User: The target is adenosylcobinamide kinase from Rhodobacterales: MVVSLLQIPVRICGASSDMAGSGLFQAGSADTQTSATITELRVEDVSAAVTFILGGAASGKSAFAESLCFSSGKPKAYWATSQIFDDEMREKVAKHLAQRGADWTTHEEPFDAAKALGDLVEGQICLIDCATMWLSNHLLADHDLEAETETLLQAIDACRAEIVIVSNETGLGIVPENALARRFREAQGRLNIAIAARARTVVQVTAGLPLVLKGSLP
The starting design is a 70-residue minibinder: MTFEEMLAVIRVTIGGGRDDPDQLYIFLQHVYVHYKKQSDADEEDTERLKEMAELAKKGKFEEVKKVLNS

Modelled complex:
């Protein structure tokens, strides 16, 4: 019963699991579990912690996001969203990956968020740098950005690993002169809003300095 | 996608702050390869996109902006 499926009324979810056995109150047997309702909402039944990092040009946002992953002490995954078309690009990507060190696992996937995130497990941390590149992949492929945004958000919600995700801030002062560019900027803005709503922590990086907009840094 | 539409997407992406030179190069190379495949791609426009990618590869971001806005 249930419980925190609902955002507001239930923010607590105990893990009094042992006694709450077989399904807790109710195991079938009735288990088994019952008082509260407990389908013990295990922490892993809600989205894992998401930290969202925003920043503009030369802000240091990627370095900050990488530092969070490193300092977590967890096994690190990187979702590589770039499409690689030739050996020179592959060398650049390989150099970048080598600079991160040996305990990263890289998932090369330009489009499919469920595939990129779905096999990650609790106890890992995943860097997504960045959501803007992922969105541009879909734009250039003439995909439905609204539908693909929903697919990404669902994959984030279902991911069992902690996520650090980087995106560009949508702070252009001049409105783009054509409809496609306006559509892309608006889609990026809506994506940023939707990620921030799901994130436990949101940080804007400016001049290498983090400003916490939501939540807290460890 | 027309050439002008691609330039506008590049301006939004650069204006939104692409920090990493290697990521900017990879993005611009992706746009170049995508445009070049189009049956109506103009040779001069294709070369302009290639030039931006090569400048980004060398870390010459202000020169990328000049080519983009010229």
């Amino acid at each position: 019963m249930v419980v925190s499926l609902l955002q507001i009324p239930v923010r607590i979810c105990g893990a009094s699991s042992d006694m709450a056995g077989s399904g807790l109150f109710q195991a079938g047997s009735a288990d088994t579990q019952t008082s509260a309702t407990i389908t013990e909402l295990r922490v892993e039944d809600v989205s894992a912690a998401v930290t969202f990092i925003l920043g503009g040009a030369a802000s240091g946002k990627s370095a900050f996001a990488e530092s969070l992953c490193f300092s977590s002490g967890k096994p690190k995954a990187y979702w590589a969203t770039s499409q690689i078309f030739d050996d020179e690009m592959r060398e650049k990507v390989a150099k970048h990956l080598a600079q991160r060190g040996a305990d990263w696992t890289t998932h090369e996937e330009p489009f499919d968020a469920a595939k990129a995130l779905g096999d990650l497990v609790e106890g890992q941390i995943c860097l997504i740098d960045c959501a803007t590149m992922w969105l541009s992949n879909h734009l250039l492929a003439d995909h439905d950005l609204e539908a693909e945004t929903e697919t990404l958000l669902q994959a984030i919600d279902a991911c069992r690993a902690e996520i650090v995700i980087v995106s560009n801030e949508t702070g252009l002062g001049i409105v783009p002169e054509n409809a496609l560019a306006r559509r892309f900027r608006e889609a990026q803005g809506r994506l940023n809003i939707a990620i921030a709503a799901r994130a436990r922590t949101v940080v804007q990086v400016t001049a290498g300095l983090p400003l916490v907009l939501k939540g807290s840094l460890p | 996608m027309t050439f002008e539409e691609m330039l506008a997407v590049i301006r939004v992406t650069i204006g939104g702050g692409r920090d990493d030179p290697d990521q900017l190069y990879i993005f611009l190379q992706h746009v170049y390869v995508h445009y070049k495949k189009q049956s109506d791609a103009d040779e001069e426009d294709t070369e302009r996109l290639k030039e931006m990618a090569e400048l980004a590869k060398k870390g010459k971001f202000e020169e990328v902006k000049k080519v983009l806005n010229s």
Where does it sit?

Model: Binder helix 1 lies against target L139, L180, A181 and F184. Helix 2 spans target F85, M89, K92, M133 and L140, and the connecting loop meets target A58 to K61. All structures and binding outcomes here are computed, and none is backed by experiment.

User: Is predicted binding worse or better with the binder mutation V31→F?

Model: Far better. On helix 2, valine only grazes target L140, whereas phenylalanine rests against it, so the larger ring probably fills a hydrophobic gap. Elsewhere, binder Y25 gains a hydrogen bond to target E88, and binder D19 loses its salt bridge to target K61. This becomes the working design.

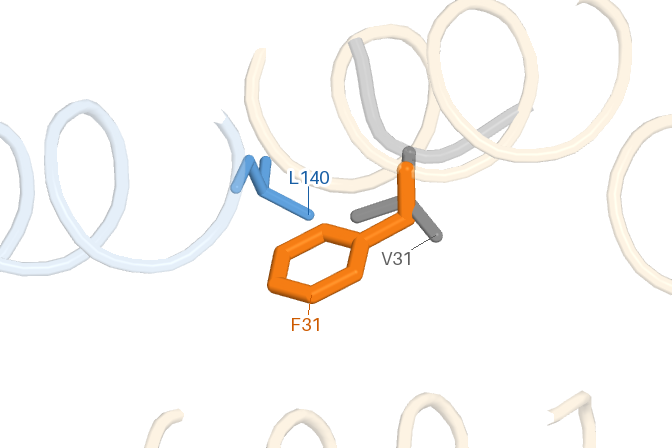
V31→F beside target L140, with the old side chain gray, the new one orange and target residues blue. Each close-up shows one of several predicted models, with close polar atoms joined by dashes; a bond that most other predictions lack is treated as absent in the text.

User: Does F31→R make a better binder than the working design?

Model: No, it is predicted to be poorer. Arginine still lies against target L140 and adds a hydrogen bond to target S136, but that seemingly cannot repay swapping a ring for a charge beside leucine. F31 stays.

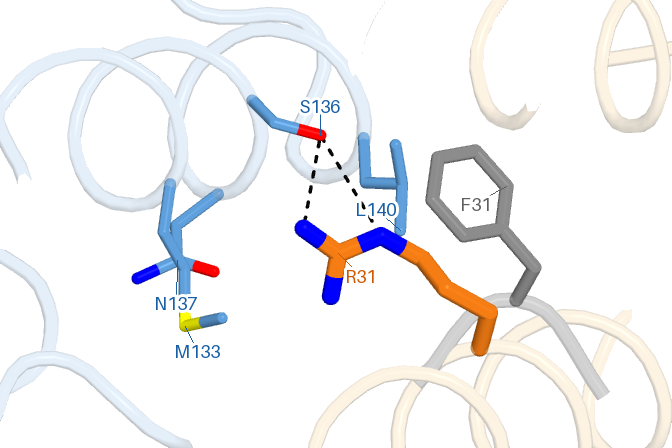
F31→R with target M133, S136, N137 and L140.

User: Label D19→A as a gain, a loss or neutral for binding.

Model: Neutral, as modelled. This loop aspartate hydrogen-bonds to the backbone of target A58, which alanine hardly reaches. The bond apparently adds little overall, and the working design keeps D19.

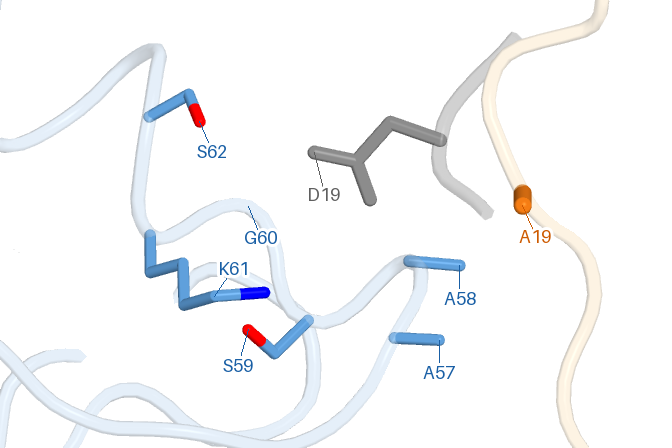
D19→A with target A57 through S62.

User: In your view, is Y25→H a gain or a loss?

Model: Seemingly a loss, going by the prediction. The helix 2 tyrosine lies against target E88 and K92 and hydrogen-bonds to E88. Histidine holds no lasting contact, probably because it is too short. Y25 is retained.

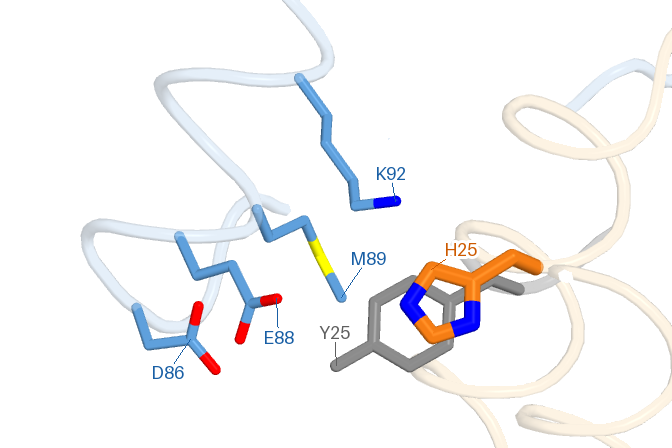
Y25→H with target D86, E88, M89 and K92.

User: Rank H34→L against the working design: which binds more strongly?

Model: The working design is predicted to, so H34 stays. On helix 2, leucine keeps histidine's contact with target L140 and adds target F85, while contacts shift around binder H30. The extra packing leaves the loss unexplained.

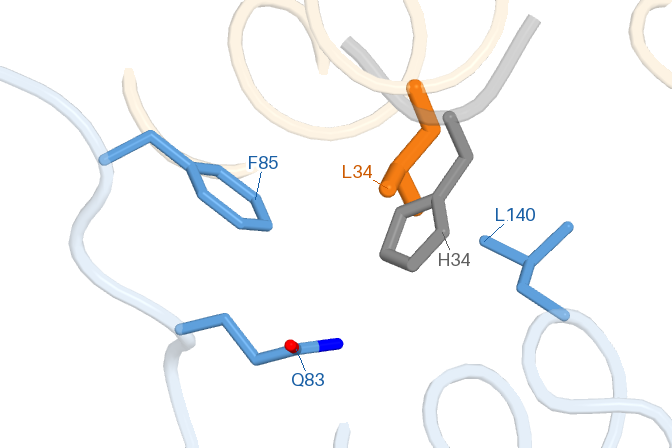
H34→L with target Q83, F85 and L140.

User: How does I26→F alter the interaction?

Model: The predicted interaction is enhanced. Isoleucine on helix 2 leans on target K92, while phenylalanine also reaches target S82, I84, M89 and V93. The ring likely fills a mostly hydrophobic pocket, outweighing binder Y25's lost contact with target E88. F26 joins the working design.

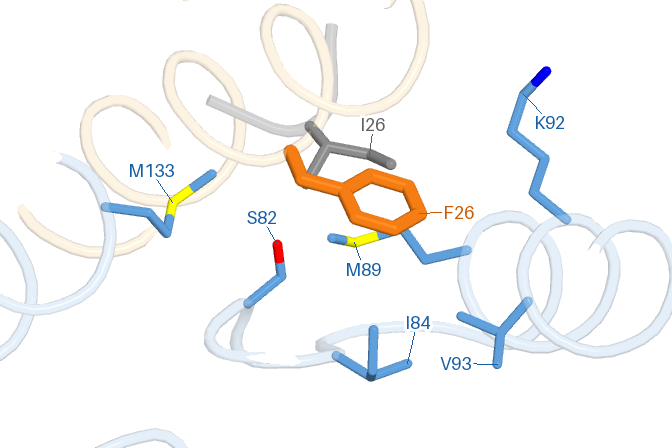
I26→F with target S82, I84, M89, K92 and V93.

User: Is binding worse or better with H30→A?

Model: Better, by prediction. The helix 2 histidine hydrogen-bonds to target Q83 and N137 and also touches target F85 and L140. Alanine keeps only F85, so the contacts alone don't explain the gain. Histidine may be crowded here, or costly to strip of water. A30 is carried forward.

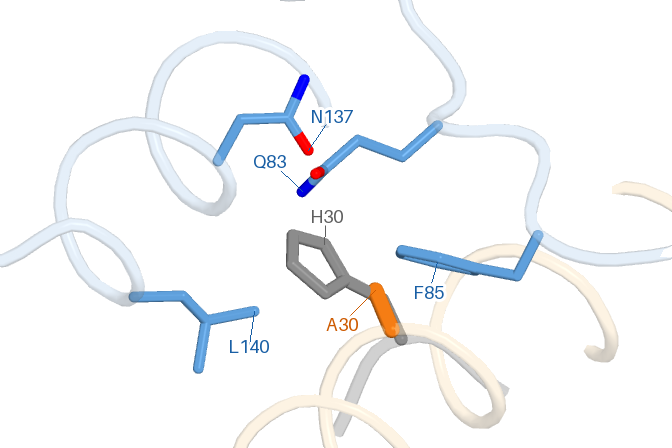
H30→A with target Q83, F85, N137 and L140.

User: Is the V12→L version a better binder than the working design?

Model: No, they are predicted to be on par. On helix 1, valine meets target I174 and P176, while leucine meets target T170 and R185 instead. It looks like an even trade, and V12 remains.

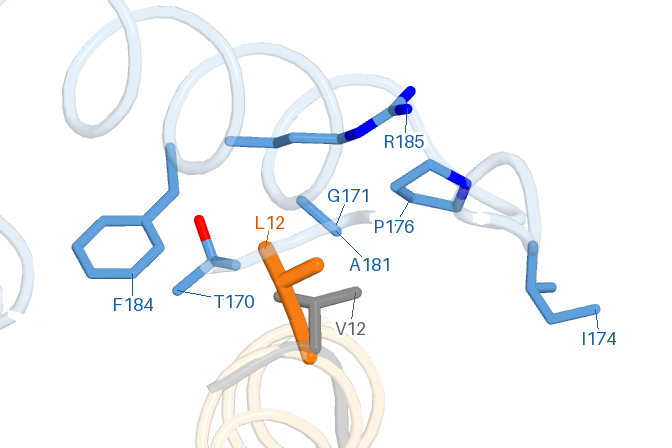
V12→L with target T170, I174, P176 and R185.

User: Is V12→I a gain, a loss or neutral?

Model: Neutral, as computed. The packing moves from target I174 and P176 to target A181, F184 and R185. Together with the previous round, this suggests that several branched hydrophobic side chains fit here. V12 stays.

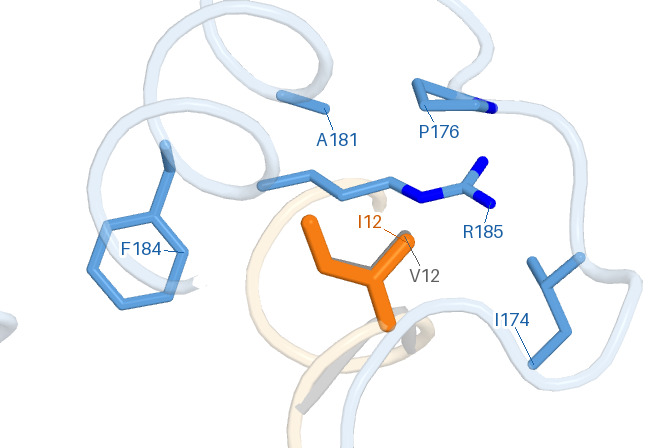
V12→I with target I174, P176, A181, F184 and R185.

User: Would you call D20→N a gain or a loss?

Model: Seemingly neither; the prediction is a wash. The loop aspartate only brushes target H96, and asparagine has no stable partner, so there is probably little to lose. D20 is kept.

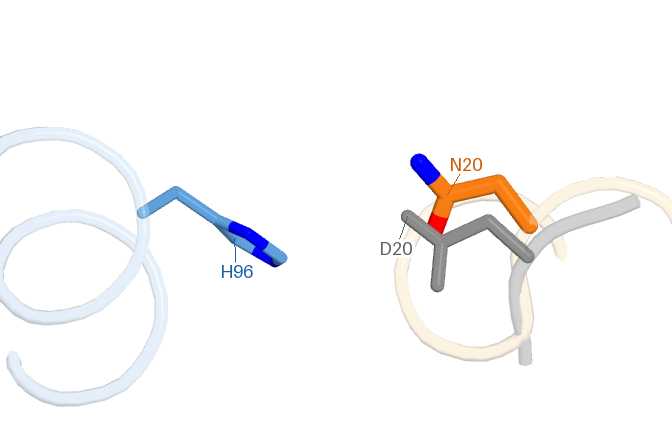
D20→N with target H96.

User: Which binds more strongly, F27→G or the working design?

Model: The working design is expected to. Its helix 2 phenylalanine sits against target M133 and S136, while glycine scarcely meets M133. Removing the ring probably leaves a gap, and glycine can also loosen a helix. F27 stays.

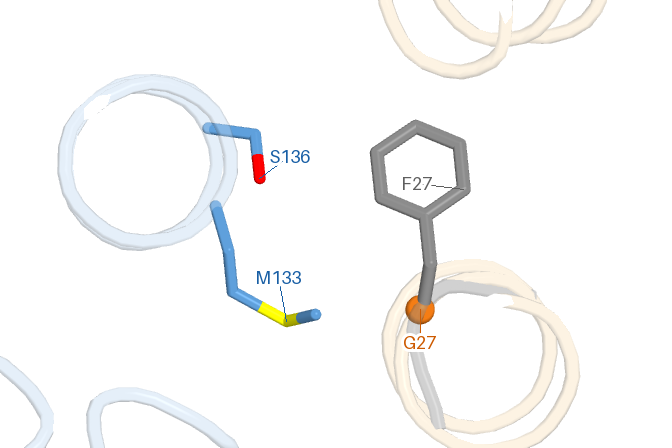
F27→G with target M133 and S136.

User: What does M1→Q do to the interaction?

Model: The modelled interaction is diminished. At the binder's N-terminus, methionine nestles among target L139, L140 and L180. Glutamine keeps only L180, its polar amide presumably a poor match for these leucines. M1 remains.

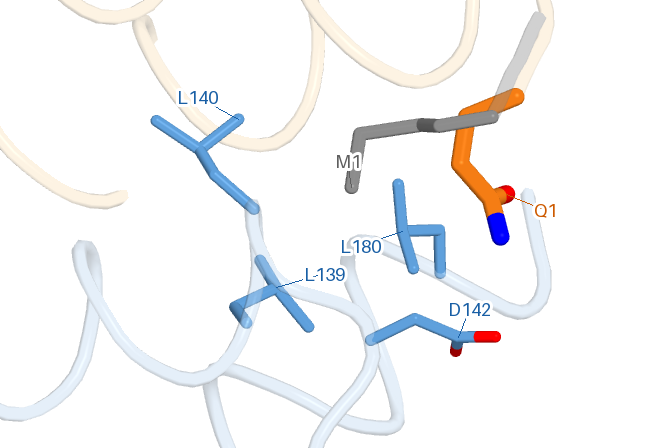
M1→Q with target L139, L140, D142 and L180.

User: Does binding get worse or better with F27→V?

Model: Far worse, in the prediction. Valine retains the ring's contact with target M133 but loses S136, and binder M1 comes off target L140, as it does with glycine at 27. Both replacements are small and less suited to a helix, which may explain the losses, though the contacts don't show why valine's is larger. F27 is kept.

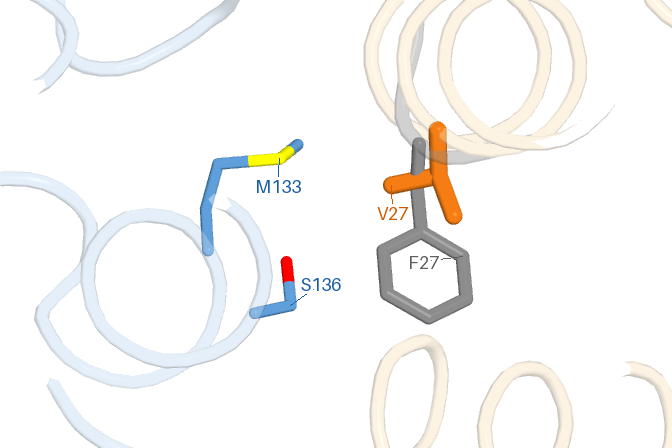
F27→V with target M133 and S136.

User: Does D20→E improve on the working design?

Model: No, their predicted binding is about level. Like aspartate, glutamate skims target H96, and it also brushes target S62. The extra length seems to find no firm partner from this loop, so D20 stays.

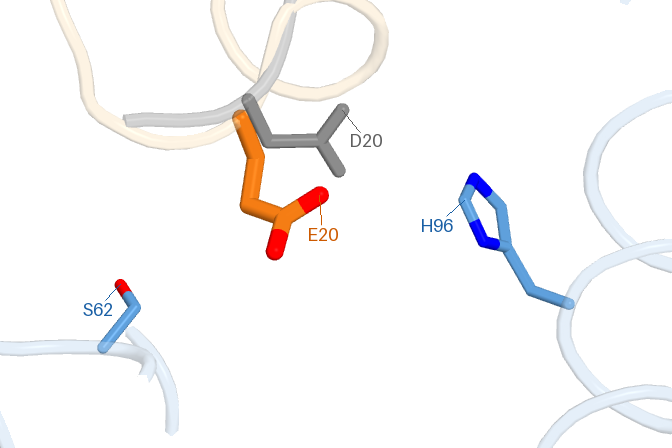
D20→E with target S62 and H96.

User: Classify R11→K as gain, loss or neutral.

Model: Neutral, as predicted. Both form a salt bridge from helix 1 to target E177, and lysine also lies against it. Either positive side chain appears to serve, and R11 remains.

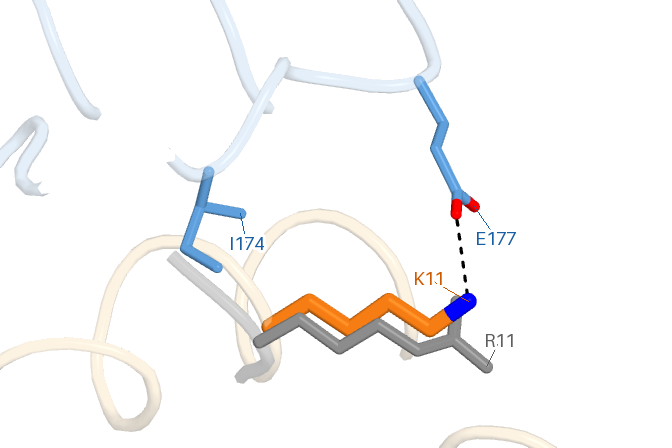
R11→K with target I174 and E177.

User: Do you read R18→E as a gain or a loss?

Model: Seemingly neither, as modelled. The loop arginine has only glancing contact with target A58 and N168, as does glutamate, which also grazes target A57 and K61. Such loose contact may be why reversing the charge matters little. R18 stays.

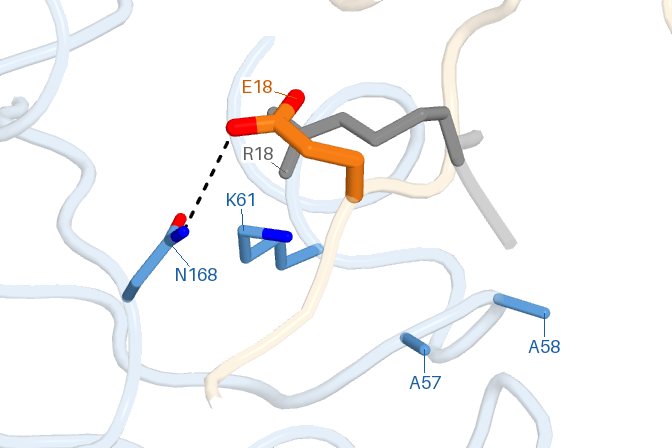
R18→E with target A57, A58, K61 and N168.

User: Which design is best overall?

Model: The one carrying V31→F, I26→F and H30→A, which has a confidently modelled interface and is predicted to bind far better than the start: MTFEEMLAVIRVTIGGGRDDPDQLYFFLQAFYVHYKKQSDADEEDTERLKEMAELAKKGKFEEVKKVLNS

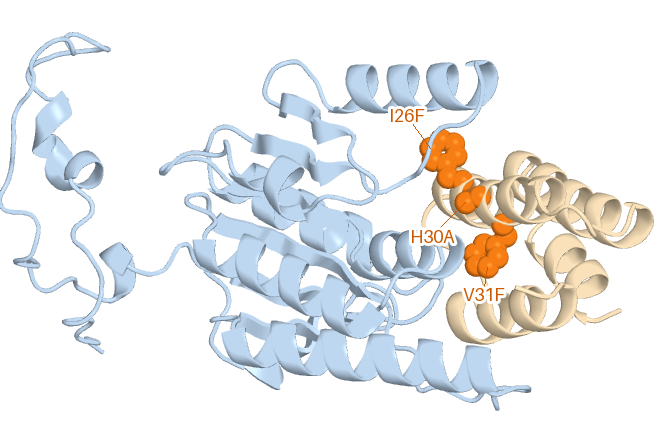
The final complex, with the target pale blue, the binder pale orange and the side chains that differ from the start as orange spheres.

User: What does this target want from a binder?

Model: The predictions favor an aromatic face on binder helix 2: F26 among target I84, M89 and V93, F27 against target M133 and S136, F31 on target L140, and Y25 along target M89 and K92. They also prefer a small alanine to histidine at binder position 30, histidine to leucine at 34, and hydrophobic methionine at 1, beside the target's leucines.

Binder positions 11, 12 and 18 to 20 tolerate the mutations tried, with no predicted gain. The predictions argue against shrinking binder F27 or Y25, putting a positive charge at 31, or making position 1 polar. Here they tend to favor well-fitted hydrophobic packing over extra hydrogen bonds.